User: The target is isochorismatase from Corynebacterium, possibly just one domain of it, and the binder is a nanobody, numbered sequentially along its chain.
Target sequence: MIEQARIIGDIATITDTNPESLSADTVLADHGLDSLRLMTLVEDWRAAGVEIDYYEMFSLRTLGEWLEHLNVEQG
Starting nanobody: QVQLVETGGGLVQAGGSLRLSCAASGNTFGINNYGWYRQAPGKQRELVAAINDDGSTLYADSVQGRFTISRDNAKNAVYLQMNSLTPEDTAVYFCNALVLVDTPGGRYDSYWGQGTQVTVSS
How does the starting design sit?

Expert: Every structure and every outcome discussed here is computed; nothing has been measured. In the model, the nanobody lies against target helices. N33 in CDR1 and N52 in CDR2 hydrogen-bond to target S35, and N52 also rests on L36. A50 and L58 in CDR2 meet M39, as does framework L47, which also touches E43 and Y54. Framework Q44 and R45 hydrogen-bond to R46, R45 through its backbone. In CDR3, L98, Y108 and S110 lie against F58, and Y108 hydrogen-bonds to the backbone of S35. One awkward spot is binder R107, which sits close to the like-charged R61.

User: The first candidate combines N32A in CDR1 with L98K in CDR3. N32 only grazes S35, while L98 lies on F58. Would you expect this pair to destabilise the complex?

Expert: Yes, the complex is likely destabilised, so the starting design remains the best. The model gives no trustworthy placement for either new side chain. A likely factor is K98, whose charge suits greasy F58 poorly, though the pair can't be separated.

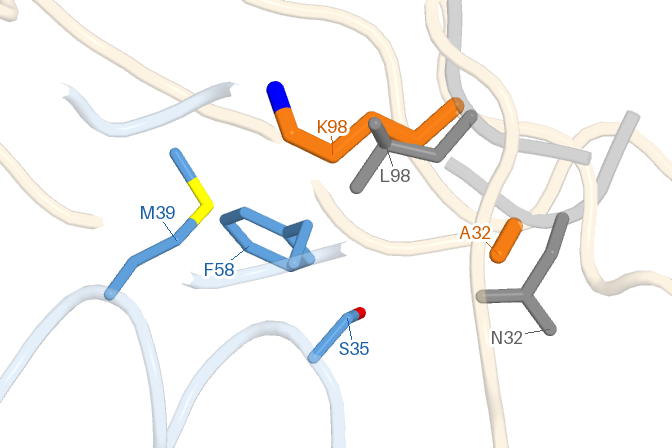
Close-up of N32A and L98K near target S35, M39 and F58, with old side chains gray, new ones orange and target residues blue. These views use one predicted model apiece and draw its polar contacts as dashes; the text counts only contacts that most of the models share.

User: Next come Y34F in CDR1 and N96L in CDR3. Neither old residue has a steady target contact. Is this candidate likely to gain or lose affinity?

Expert: Likely to gain affinity, so both substitutions are carried forward. L96 now lightly touches M39 and F58, while F34 still has no steady contact. N33 gains M39, although L47 and L58 give up contacts there. A nonpolar side chain beside M39 and F58 may help, but the contacts explain the gain only partly.

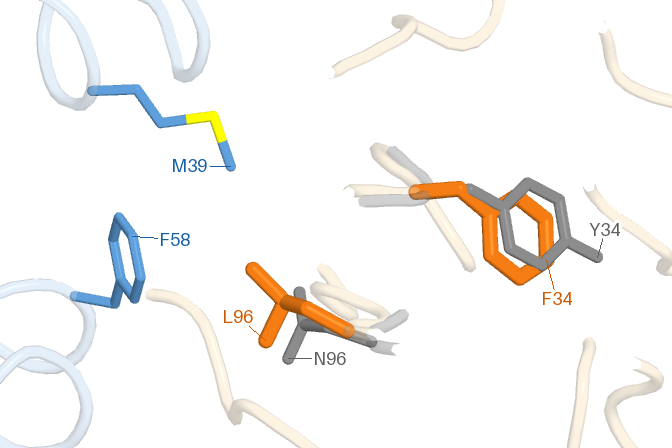
Close-up of Y34F and N96L near target M39 and F58.

User: Now N52D in CDR2 with Y108F in CDR3. N52 hydrogen-bonds to S35 and rests on L36; Y108 touches S35 and F58 and pairs backbone to backbone with F58. Does this weaken the interaction?

Expert: No, the interaction is predicted to tighten, and by a large margin. Both substitutions join the best design so far. The binder shifts: F108 now lies against Y54, Y55 and F58, and D52 keeps L36 but loses its hydrogen bond to S35. N33 picks up a hydrogen bond to the backbone of S35. Phenylalanine probably suits this aromatic cluster, but D52 arrived with it, so the credit is shared.

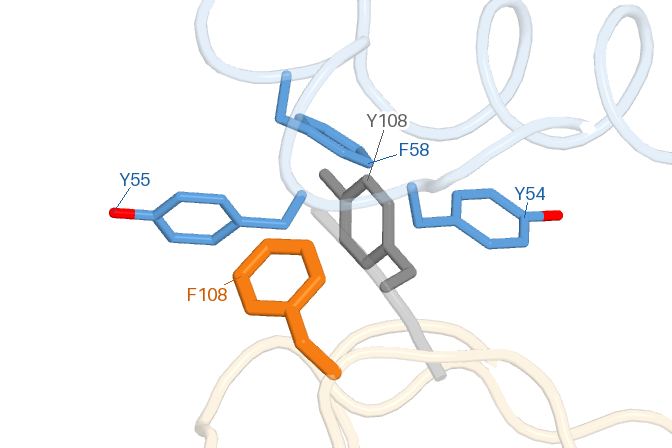
Close-up of Y108F near target Y54, Y55 and F58, with the old binder laid onto the new pose.

User: The next candidate has L96P and F108Y, both in CDR3. L96 now lies on M39 and E43, and F108 on Y54, Y55 and F58. If it were made, would it lose grip?

Expert: Yes, its grip is predicted to loosen greatly, and the best design so far stands. P96 has no steady contact. Y108 leaves the tyrosines, hydrogen-bonding to the backbone of S35 and touching S35 and L38, as the binder shifts. Tyrosine's added polar hydroxyl may favor this other arrangement, but the loss of L96 could matter equally.

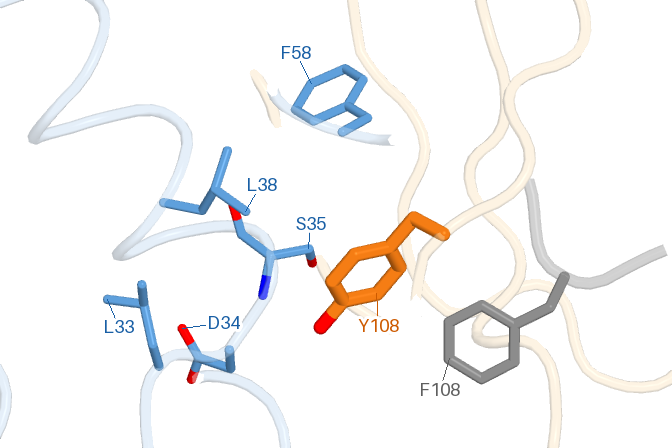
Close-up of F108Y near target L33, D34, S35, L38 and F58, with the old binder laid onto the new pose.

User: Consider N33R in CDR1 with F108L in CDR3. N33 hydrogen-bonds to S35, side chain and backbone, and touches L36 and M39. F108 still holds its aromatic cluster. Would this be a step backward?

Expert: Yes, binding is predicted to worsen greatly, so neither substitution is kept. The model can't settle on a reliable pose. Arginine is larger than asparagine and charged, and leucine lacks an aromatic ring; either change could contribute.

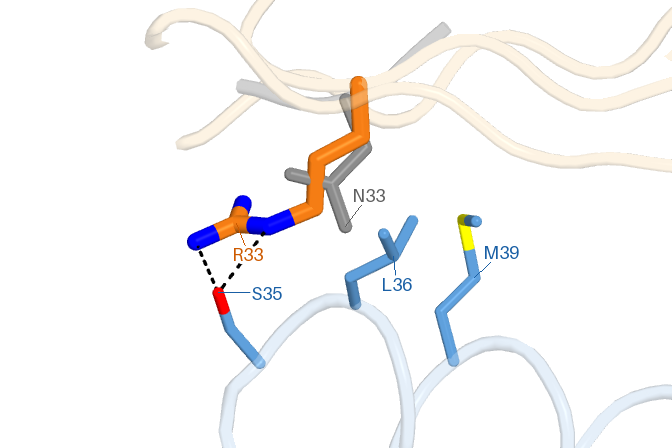
Close-up of N33R near target S35, L36 and M39.

User: What about L58W in CDR2 and S110I in CDR3? L58 rests on L36 and R37. S110 hydrogen-bonds to E43 and R46 and touches Y54. Would you expect destabilisation?

Expert: Yes, the complex is likely destabilised, severely, and the best design so far is unchanged. Neither new residue can be placed with confidence. Isoleucine's side chain can't hydrogen-bond as serine's does, and tryptophan is much bulkier than leucine, so both changes are suspects.

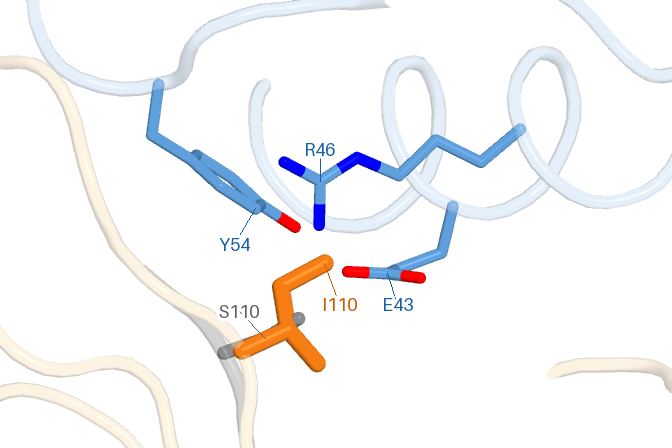
Close-up of S110I near target E43, R46 and Y54, with the variant laid onto the earlier design's pose.

User: A50I in CDR2 and L98M in CDR3 come next. A50 brushes L36 and M39, while L98 now lies on M39, Y54 and F58. Does this candidate gain or lose affinity?

Expert: It is likely to lose affinity, and heavily, so both old residues stay. Again no pose can be relied on. Both new side chains are nonpolar, so polarity isn't the problem; the added bulk at position 50 may be, but the contacts don't settle it.

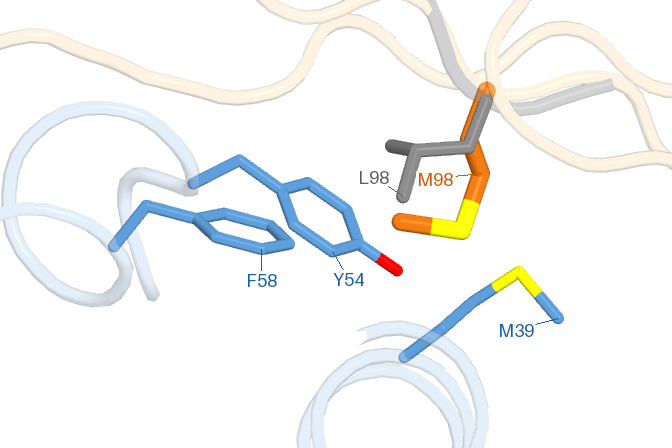
Close-up of L98M near target M39, Y54 and F58, with the variant laid onto the earlier design's pose.

User: Then T103P and D109E, both in CDR3. T103 has no steady contact; D109 forms a salt bridge with R46. Does this weaken the interaction?

Expert: No, the interaction is predicted to tighten, a plain gain, and both substitutions are carried forward. P103 now rests on Y55, and E109 keeps the salt bridge with R46. The new nonpolar contact is the visible difference, though this pair alone doesn't show which substitution matters.

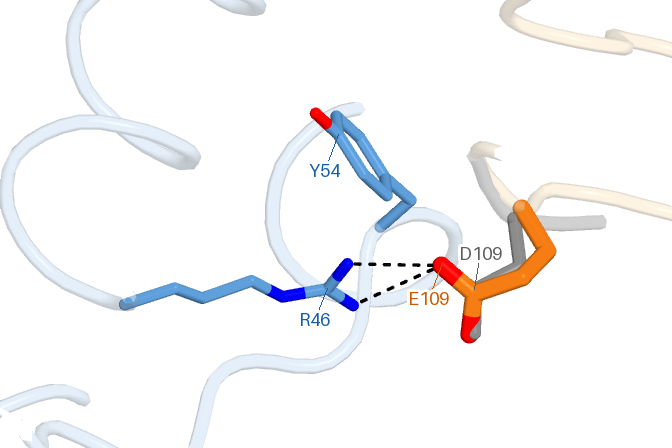
Close-up of D109E near target R46 and Y54.

User: Next is F108E with E109I, neighbors in CDR3. F108 lies on Y54, Y55 and F58, and E109 bridges to R46. Would this candidate lose its grip?

Expert: Yes, its grip is predicted to loosen greatly, and the best design so far holds. E108 takes over a salt bridge with R46 and still touches Y54, but sits close to like-charged E43. I109 has no steady contact. N33 loses its hydrogen bond to the S35 side chain, and L98 and L100 leave F58. One salt bridge probably can't repay the lost aromatic packing.

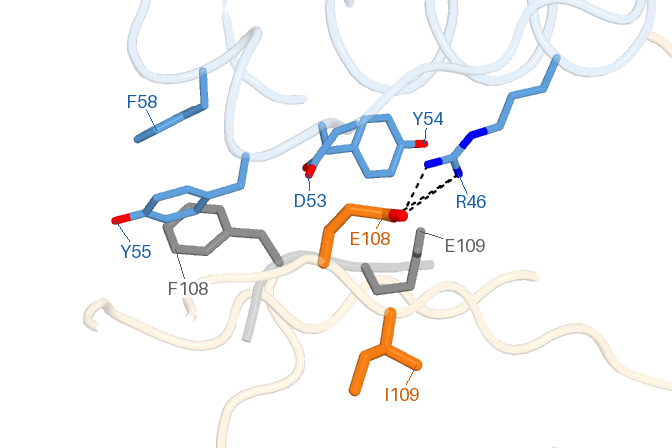
Close-up of F108E and E109I near target R46, D53, Y54, Y55 and F58.

User: Now L58P in CDR2 and L98N in CDR3. L58 rests on L36 and R37; L98 on M39, Y54 and F58. A step backward?

Expert: Yes, binding is predicted to worsen greatly, and both leucines stay. The model finds no dependable position for either replacement. Polar asparagine is a poor match for the mostly nonpolar surroundings of L98, while proline is smaller and stiffer than leucine.

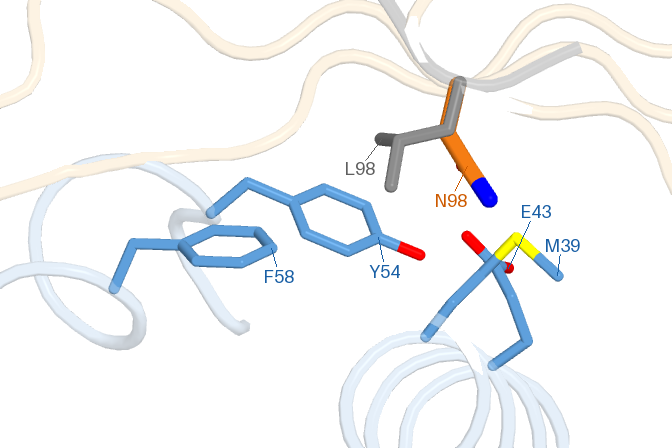
Close-up of L98N near target M39, E43, Y54 and F58, with the variant laid onto the earlier design's pose.

User: The next pair is I51S in CDR2 and P103S in CDR3. I51 only skims L36, while P103 rests on Y55. Would it destabilise the complex?

Expert: Yes, strong destabilisation is likely, so the best design so far stays. S51 still skims L36, but S103 loses Y55. That lost contact is the clearest change, though it seems small for so large a drop.

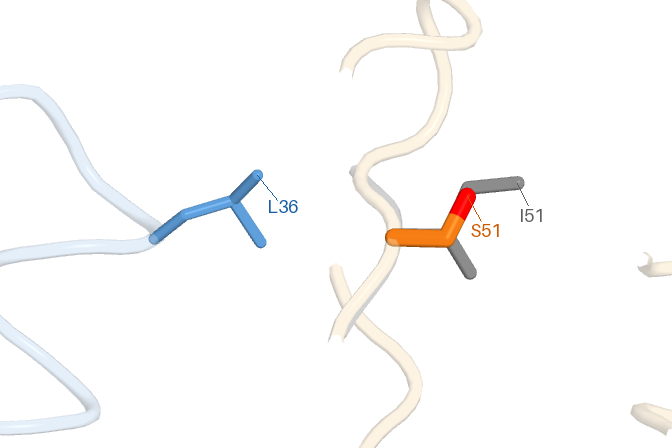
Close-up of I51S near target L36.

User: Take L58N in CDR2 with L96I in CDR3. L58 touches L36 and R37; L96 touches M39 and E43. Gain or loss of affinity?

Expert: A large loss of affinity is likely, and neither substitution is kept. No convincing pose emerges. Asparagine gives up leucine's nonpolar character at 58; isoleucine keeps it at 96, so any fault there would have to be one of shape.

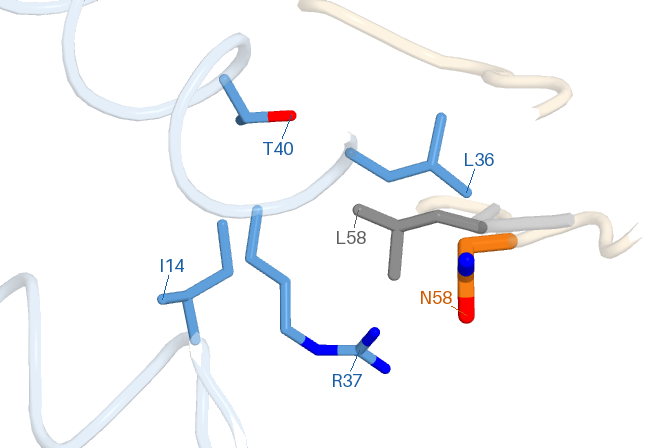
Close-up of L58N near target I14, L36, R37 and T40, with the variant laid onto the earlier design's pose.

User: S56W in CDR2 and P103V in CDR3 follow. S56 barely reaches L36, and P103 rests on Y55. Is the interaction weakened?

Expert: Yes, it is predicted to weaken greatly, leaving the best design so far in place. W56 reaches L36 no better than serine did, and V103 loses Y55. Binder R107 gains a salt bridge with target D53, but R45 loses its own with E43, L100 leaves F58 and F108 leaves Y55. Valine is nonpolar too, so greasiness alone doesn't seem to be what makes proline work at 103.

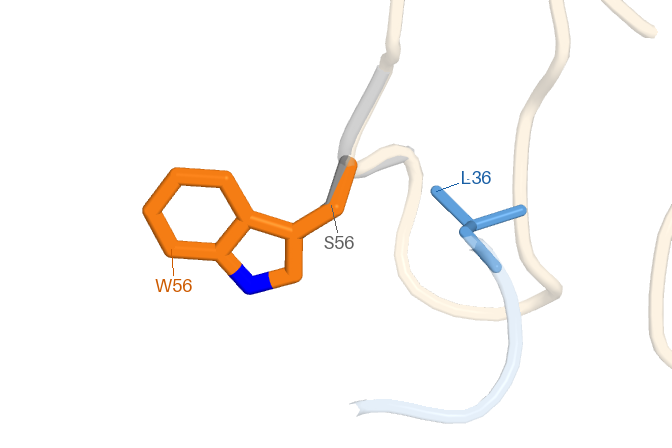
Close-up of S56W near target L36.

User: Another CDR3 pair is L96N and F108Y. L96 lies on M39 and E43, F108 on Y54, Y55 and F58. Would the grip suffer?

Expert: Yes, it is predicted to loosen greatly, so L96 and F108 remain. N96 has no steady contact. Y108 again turns to S35, hydrogen-bonding to its backbone, and keeps F58 but loses both tyrosines as the binder shifts. Two polar additions in a largely nonpolar area are a plausible cause.

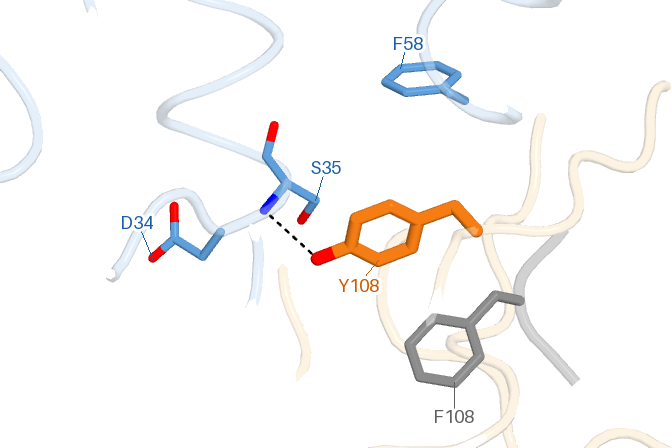
Close-up of F108Y near target D34, S35 and F58, with the old binder laid onto the new pose.

User: Staying in CDR2, consider D52Q with S56T. D52 rests on L36, and S56 just grazes it. Is that a step backward?

Expert: Yes, binding is predicted to worsen greatly, and D52 and S56 are retained. Yet Q52 gains hydrogen bonds to S35 and to the backbone of L36, and T56 touches L36 more firmly. Meanwhile the binder shifts, and N33 loses its hydrogen bond to the backbone of S35. The local contacts don't explain the drop.

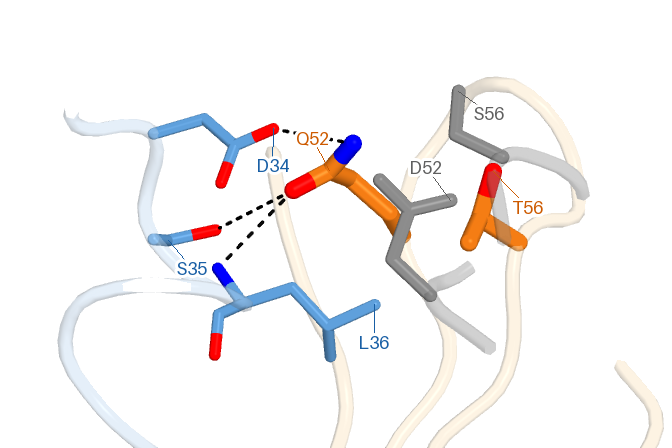
Close-up of D52Q and S56T near target D34, S35 and L36.

User: Next, D52L in CDR2 and L98V in CDR3. D52 rests on L36; L98 on M39, Y54 and F58. Is the complex destabilised?

Expert: Yes, severe destabilisation is likely, and the best design so far is kept. The binder adopts a different pose. L52 still touches L36, while V98 meets S35 and F58 but not M39 or Y54. Valine is smaller than leucine and may fill this pocket less well.

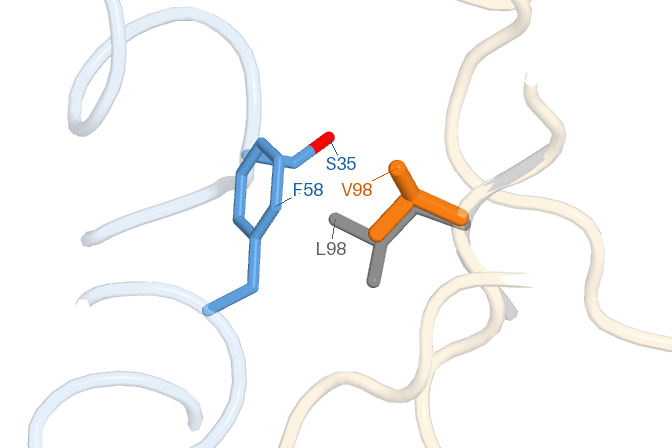
Close-up of L98V near target S35 and F58, with the old binder laid onto the new pose.

User: D52N in CDR2 and P103D in CDR3 are next. D52 touches L36 and P103 touches Y55. Would affinity rise or fall?

Expert: It would likely fall a long way, so both old residues stay. N52 keeps L36, but D103 loses Y55. The binder shifts, and N33 again gives up its hydrogen bond to the backbone of S35. Charged aspartate is a doubtful partner for Y55's ring, but the role of N52 remains unclear.

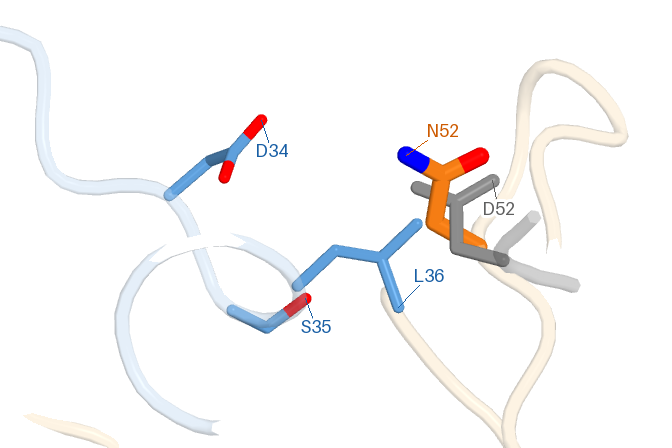
Close-up of D52N near target D34, S35 and L36.

User: Last, N33L in CDR1 and F108V in CDR3. N33 hydrogen-bonds to S35 and touches L36 and M39; F108 lies on Y54, Y55 and F58. Does this weaken the interaction?

Expert: Yes, it is predicted to weaken greatly, and neither substitution is adopted. The model offers no credible pose. Leucine's side chain can't hydrogen-bond to S35, and valine has no aromatic ring.

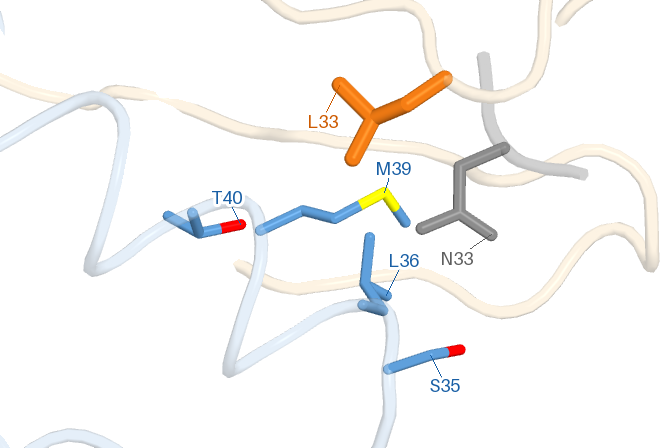
Close-up of N33L near target S35, L36, M39 and T40.

User: Which design comes out on top?

Expert: The one carrying Y34F, N96L, N52D, Y108F, T103P and D109E, predicted to be far better than the start.
Final sequence: QVQLVETGGGLVQAGGSLRLSCAASGNTFGINNFGWYRQAPGKQRELVAAIDDDGSTLYADSVQGRFTISRDNAKNAVYLQMNSLTPEDTAVYFCLALVLVDPPGGRFESYWGQGTQVTVSS

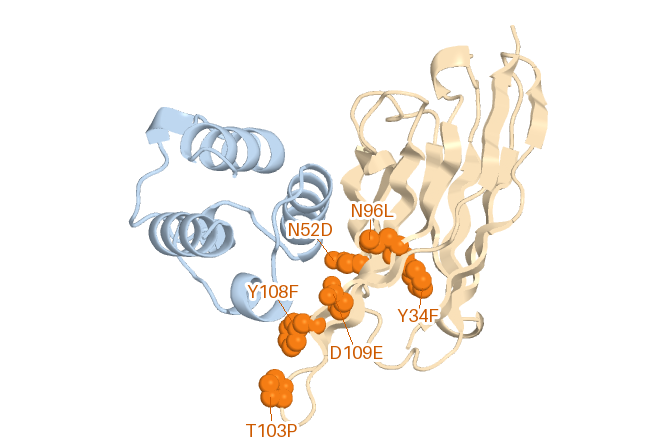
The whole final complex, target pale blue and binder pale orange, with the side chains that differ from the start as orange spheres.

User: So what does this target want from a binder?

Expert: The predictions favor a greasy, aromatic CDR3 core ringed by a few polar anchors. At 108, phenylalanine sits on Y54, Y55 and F58; tyrosine, leucine, valine and glutamate all appear in weaker candidates. Leucine is favored at 96, near M39 and E43, and at 98, near M39, Y54 and F58. Even nonpolar swaps there accompany losses, so shape may matter as well as greasiness. Leucine is also favored at 58, over L36 and R37.

Around that core, N33 suits S35 by hydrogen bonding, S110 does the same for E43 and R46, and an acid at 109 pairs with R46. Proline at 103 meets Y55, a contact that serine, valine and aspartate all lose. Aspartate at 52 is favored, though its contacts don't say why.

The things to avoid are charge or extra polarity in the greasy core, bulk or lost hydrogen bonding at N33, and trading F108's packing for a salt bridge. Because every candidate paired two substitutions, these are leanings for each position, not isolated effects.